Mutating a nanobody against a cold shock domain protein

A valine on one strand of the target lay beneath side chains from two loops of the starting nanobody. That target was a cold shock domain-containing protein from the Terrabacteria group of bacteria. All structures and binding effects described here were computed, not measured.

Target sequence: MERGVVKWFDGRMGYGFVVDAQGRDVFLHRRVLRRAGRRRLDPGEIVEYEAEVTPRGIKITQLVVRAREPLE

Starting nanobody: EVQLVESGGGLVQAGGSLGLSCSASGLTSGINVMGWYRQAPGKQREFVARIFNVGVIKYADTVKGRFTISRDNAKNTVYLQMNSLKPEDTAVYYCSSRELGRPRYWGQGTLVTVSS

This is the structural model for those sequences.
Amino acid sequence: MERGVVKWFDGRMGYGFVVDAQGRDVFLHRRVLRRAGRRRLDPGEIVEYEAEVTPRGIKITQLVVRAREPLE
Amino acid sequence: EVQLVESGGGLVQAGGSLGLSCSASGLTSGINVMGWYRQAPGKQREFVARIFNVGVIKYADTVKGRFTISRDNAKNTVYLQMNSLKPEDTAVYYCSSRELGRPRYWGQGTLVTVSS
Repeated sequence: MERGVVKWFDGRMGYGFVVDAQGRDVFLHRRVLRRAGRRRLDPGEIVEYEAEVTPRGIKITQLVVRAREPLE
Repeated sequence: EVQLVESGGGLVQAGGSLGLSCSASGLTSGINVMGWYRQAPGKQREFVARIFNVGVIKYADTVKGRFTISRDNAKNTVYLQMNSLKPEDTAVYYCSSRELGRPRYWGQGTLVTVSS
């Protein structure tokens, strides 16, 4: 699994982005978030995930959101 | 062990500007966050701004629009540009760093005094 920082997630639009260690935006759909047991994410949360590269970009296929330890 | 060295503090007139910098050594290659806190006399230390090495930023509401945080990852250095300074911004400003599984580290602090 890889680690990233939540950039934003919009519950009304149903998607958001995580930033990977190289600074690339990684797409997160609400369906993947719901499978991980969460309905929302806040900017700055650390997540672990699996992703695949597609013609449209990098998208998360599996997400793990653990009990958050605040880095701030 | 992480070491943080701040610079740039001083005396400035209200409405003025001042830039702070903080240089880090000992951070790992993983995701980390650097930022600024401040403590005025008789008050608790409060959050000012932070930036992850991957670019995600947050500001305290009291400084949003006036302060800008930035970071040079090659130098592991974080900067705080403070504009439109007010007397209530007077404080010791502390650089801070965090990484998962490690404690928070603090710099020695640099005094910023804003006179009216």

Numbering runs sequentially along each chain, with no antibody scheme. The valine was the target's Val5, touched by the binder's Ile31 in CDR1 and Phe52, Val54 and Val56 in CDR2. Near the target's C-terminus, Leu71 offered more hydrophobic surface and Glu72 a negative charge. Each mutant was built on the current lead, the best design so far, and compared with it.

R50K, in CDR2, was predicted to destabilize the complex. Arg50 had formed a salt bridge with the target's Glu72, which the shorter lysine only grazed. The binder's Lys58 lost its bridge to Glu72 too, so keeping the charge had not preserved the pairing. The starting design remained the lead.

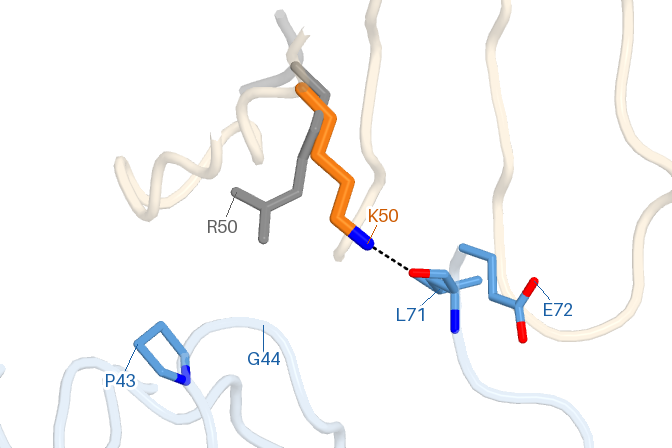
R50K near target Leu71 and Glu72, with the old side chain gray, the new one orange and target residues blue. Each close-up shows one of several predicted models, with close polar atoms joined by dashes; a bond that most other predictions lack is treated as absent in the text.

Carrying I31S and R98H, the nanobody was expected to bind far more weakly. Ile31 had covered the target's Arg3, Gly4 and Val5, while Arg98 in CDR3 had leaned on Leu71. Both replacements offered less surface, but the mutant could not be placed reliably, and neither could be singled out.

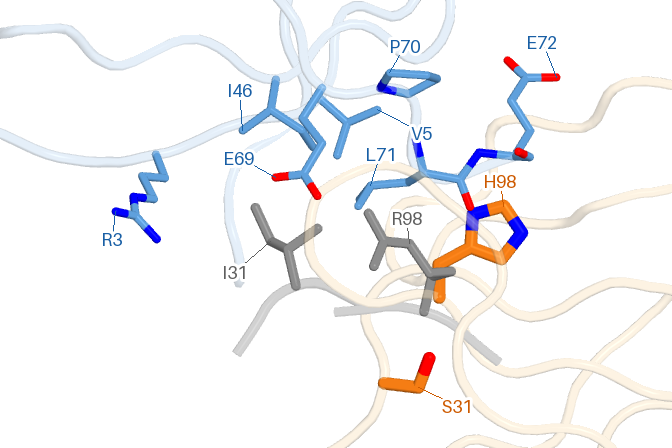
I31S and R98H overlaid on the lead's pose, near target Arg3, Val5 and Leu71.

With F52L and R98A, the modelled interaction was greatly weakened, and no dependable binding mode emerged. Phe52 had spanned the target's Val5, Gly44 and Leu71. Shrinking it along with Arg98 may have left Leu71 poorly covered.

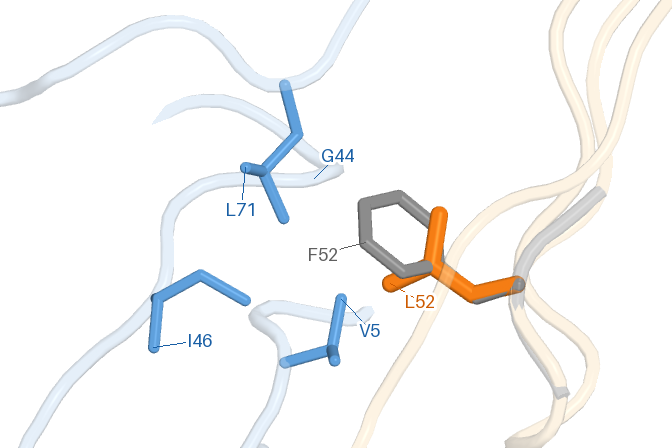
F52L overlaid on the lead's pose, near target Val5, Gly44 and Leu71.

The predicted outcome for I31L was a loss. Leucine kept the target's Gly4 and Val5 but let go of Arg3. Since the two side chains are equal in size, the position of the branch probably mattered.

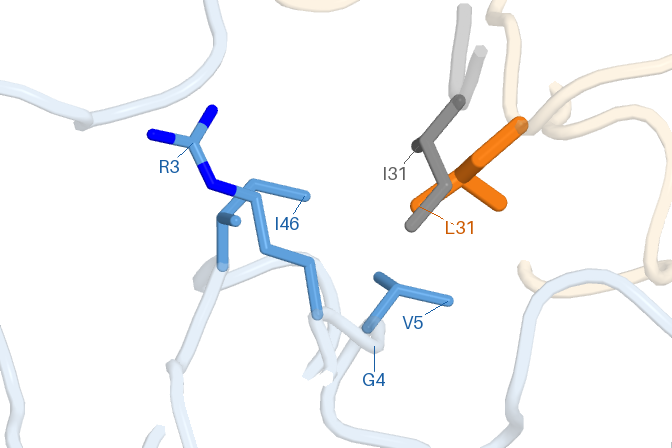
I31L beside target Arg3, Gly4 and Val5.

Against the current lead, I31V with K58R came out far worse in the prediction. Valine trimmed the binder's contact patch at position 31 by a carbon, and arginine reshaped a salt bridge partner of the target's Glu72. With the pose uncertain, either could have been responsible.

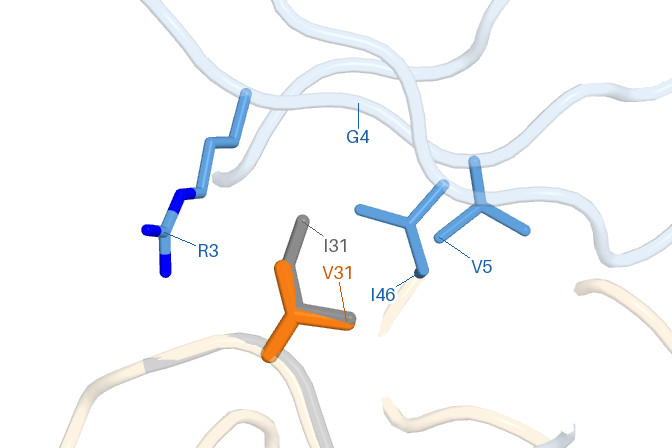
I31V overlaid on the lead's pose, near target Arg3, Gly4 and Val5.

F52M and R104M were predicted to destabilize the complex severely, leaving no trustworthy pose. Arg104 in CDR3 had hydrogen bonded to the backbone of the target's Leu71 and Glu72, which a methionine side chain cannot do. The binder also lost its ring at position 52.

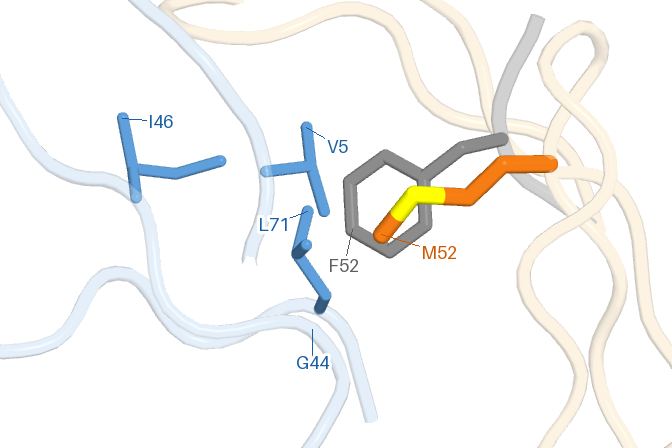
F52M near target Val5, Gly44 and Leu71.

Carrying F52L alone, the nanobody was again expected to bind far more weakly, with its position unresolved. This mutation therefore sufficed for a large loss without R98A. In the starting arrangement, leucine probably could not span the target's Val5 and Leu71 as the ring had.

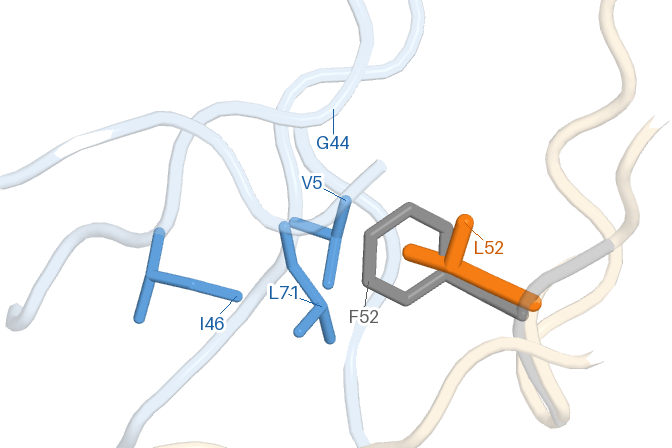
F52L near target Val5, Ile46 and Leu71.

With V56L and E99I, the modelled interaction was weakened. Val56 had rested against the target's Val5, whereas Glu99 in CDR3 had only brushed Leu71. Leucine may have crowded Val5, but there was no reliable pose to check.

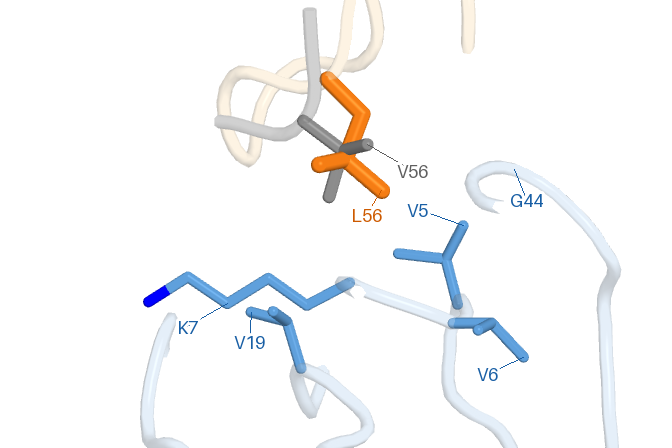
V56L near target Val5, Lys7 and Val19.

The predicted outcome for M34L in CDR1 with P103R in CDR3 was a wash. Neither position made lasting contact with the target before or after, and the mutations were not kept.

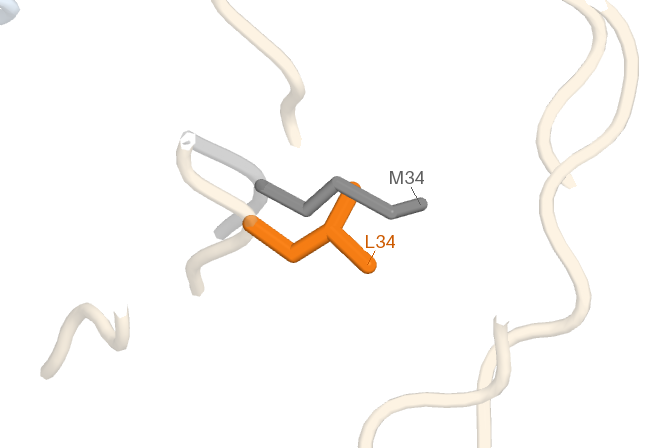
M34L, with no target residue close enough to draw.

I31N with L100E came out far worse in the prediction and yielded no credible pose. Leu100 in CDR3 had lain against the target's Arg3 and Leu71. Both mutations swapped a hydrophobic contact for a polar group, which is generally costly to bury.

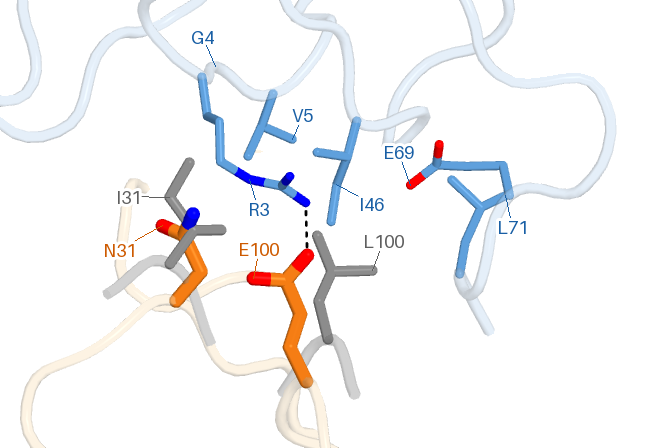
I31N and L100E near target Arg3, Val5 and Leu71.

R50K and F52S together were predicted to stabilize the complex, and the pair became the current lead. The binder shifted on the target. Lys50 left Glu72 for Gly44, and Ser52 retained only Val5 of the ring's partners. The binder's Ile31 gained Ala21 and Ile46, and its Val33 also reached Ile46, although Arg104 lost its hydrogen bond to Leu71.

R50K alone had been unfavorable, so the serine made the difference in that background, perhaps by letting CDR1 settle onto the target's Ile46. F52S was never tried without the lysine.

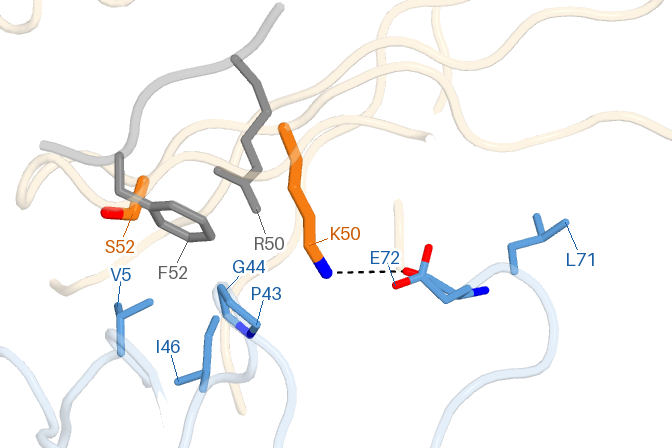
R50K and F52S near target Val5, Gly44, Ile46 and Glu72.

Carrying G101F in CDR3, the new lead was expected to bind far more weakly. Gly101 had made no steady contact, and the mutant had no convincing pose, so the contacts did not explain the loss.

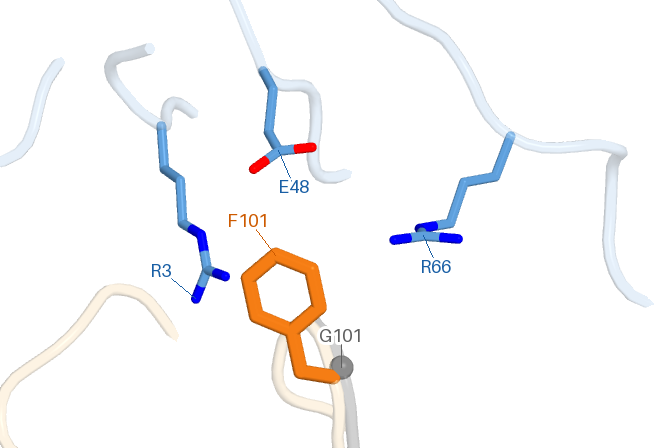
G101F overlaid on the lead's pose, near target Arg3, Glu48 and Arg66.

With R98D and L100F, the modelled interaction was greatly weakened and the pose became uncertain. After the shift, Arg98 had formed a salt bridge with the target's Glu69. Leu100 had nestled among Arg3, Ile46, Glu48 and Arg66, its backbone hydrogen bonded to Arg3. Either the reversed charge or the bulkier ring could have upset this arrangement.

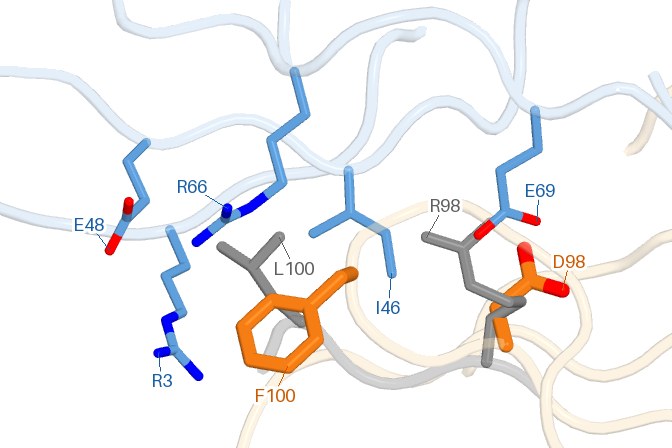
R98D and L100F overlaid on the lead's pose, near target Ile46, Arg66 and Glu69.

The predicted outcome for R98D with G101F was a gain, and both were carried forward. Asp98 traded the bridge to the target's Glu69 for one to Arg66 and touched Ile46, despite sitting near Glu69's like charge. Phe101 lay against Arg3 and Glu48, and the binder's Lys50 regained contact with Glu72. Because G101F alone had fared so badly, the aspartate may have positioned the loop so that the ring could fit.

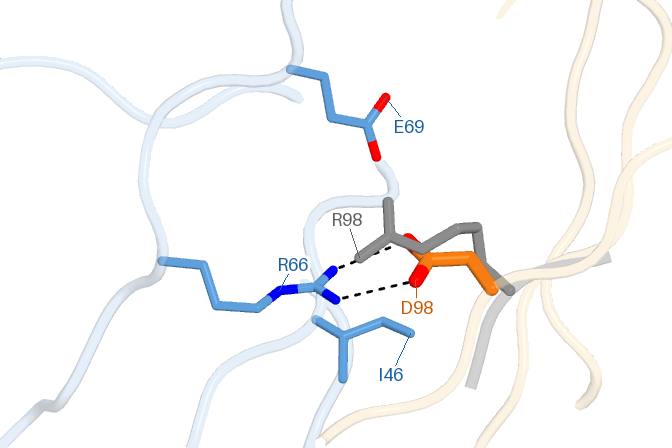
R98D near target Ile46, Arg66 and Glu69.

Against this lead, S52T came out far worse in the prediction. Ser52 had sat against the target's Val5, and adding just a methyl group left the pose unresolved. The shifted interface apparently had little room there.

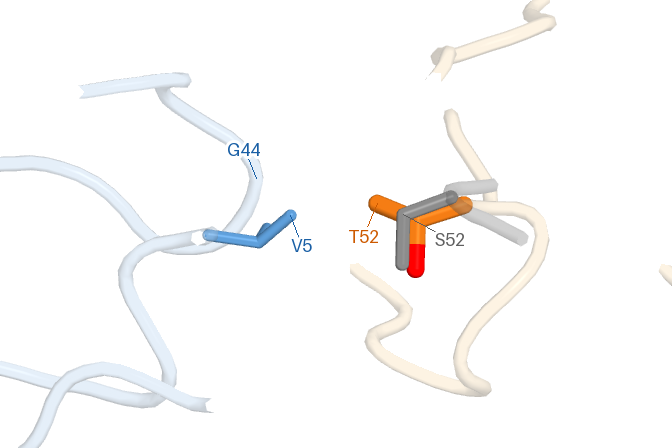
S52T beside target Val5 and Gly44.

F101H was predicted to stabilize the complex and became the current lead. Where phenylalanine had simply rested against the target's Arg3 and Glu48, histidine hydrogen bonded to Glu48. A polar ring probably suited these charged neighbors better.

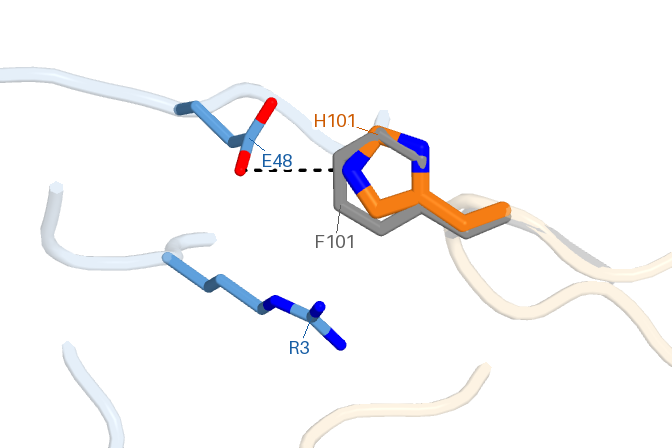
F101H beside target Arg3 and Glu48.

Carrying I31L and L100F, the nanobody was expected to bind far more weakly. Leu31 lost the target's Ile46, and Phe100 gave up Arg3 while reaching Val47 and Val64. Those new contacts evidently did not compensate. Both mutations had appeared in earlier losses, though their shares here could not be separated.

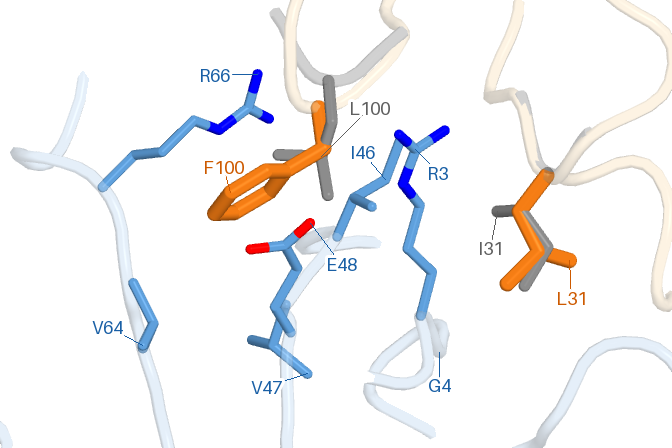
I31L and L100F near target Arg3, Ile46, Val47 and Val64.

With V54L and E99I, the modelled interaction was greatly weakened. Leu54 kept valine's partners, the target's Val5, Val19 and Ala21, and the binder gained backbone hydrogen bonds to Arg66 at Ile99 and Arg102. However, its Ile31 lost Ala21, while Phe47 and Lys50 lost Glu72. The larger side chains may have nudged the binder out of place.

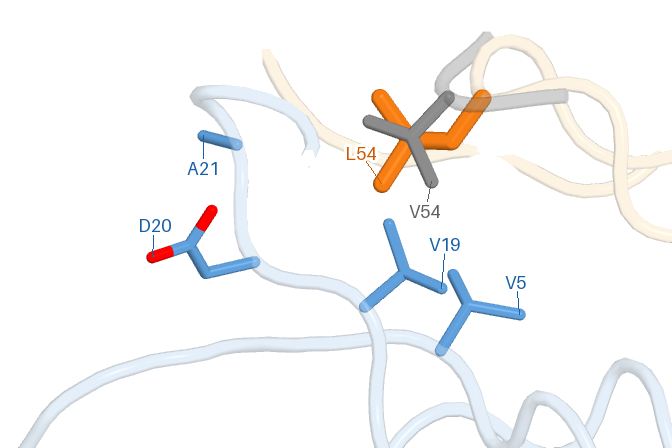
V54L near target Val5, Val19 and Ala21.

The best design overall was the F101H mutant, which differed from the start by R50K, F52S, R98D and G101H. It was predicted to bind far better than the starting nanobody, with a confidently modelled interface.

Final nanobody: EVQLVESGGGLVQAGGSLGLSCSASGLTSGINVMGWYRQAPGKQREFVAKISNVGVIKYADTVKGRFTISRDNAKNTVYLQMNSLKPEDTAVYYCSSDELHRPRYWGQGTLVTVSS

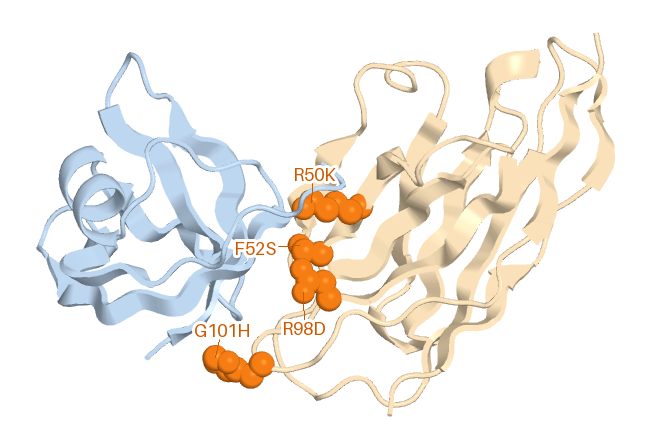
The final complex, with the target pale blue, the binder pale orange and the changed side chains as orange spheres.

The predictions favored compact hydrophobic side chains over the target's Val5, Val19, Ala21 and Ile46, supplied by the binder's Ile31, Val33, Val54 and Val56. Once the pose had shifted, position 52 suited serine and not the slightly larger threonine. Leu100 fitted among the target's Arg3, Ile46, Glu48 and Arg66.

Around that center, the models favored matched polar partners. The binder's Asp98 paired with Arg66, His101 with Glu48, Arg104 with Glu69, Lys50 with Glu72, and Lys58 with both Asp42 and Glu72. Framework residues Tyr37, Phe47 and Trp106 held the target's Leu71 and Glu72.

The predictions argued against replacing Ile31, even with leucine. Mutants that enlarged Val54 or Val56 or replaced Leu100 also lost ground, though always alongside a second mutation. Context mattered throughout: R50K and G101F were each predicted to weaken binding alone, yet each belonged to a pair predicted to strengthen it.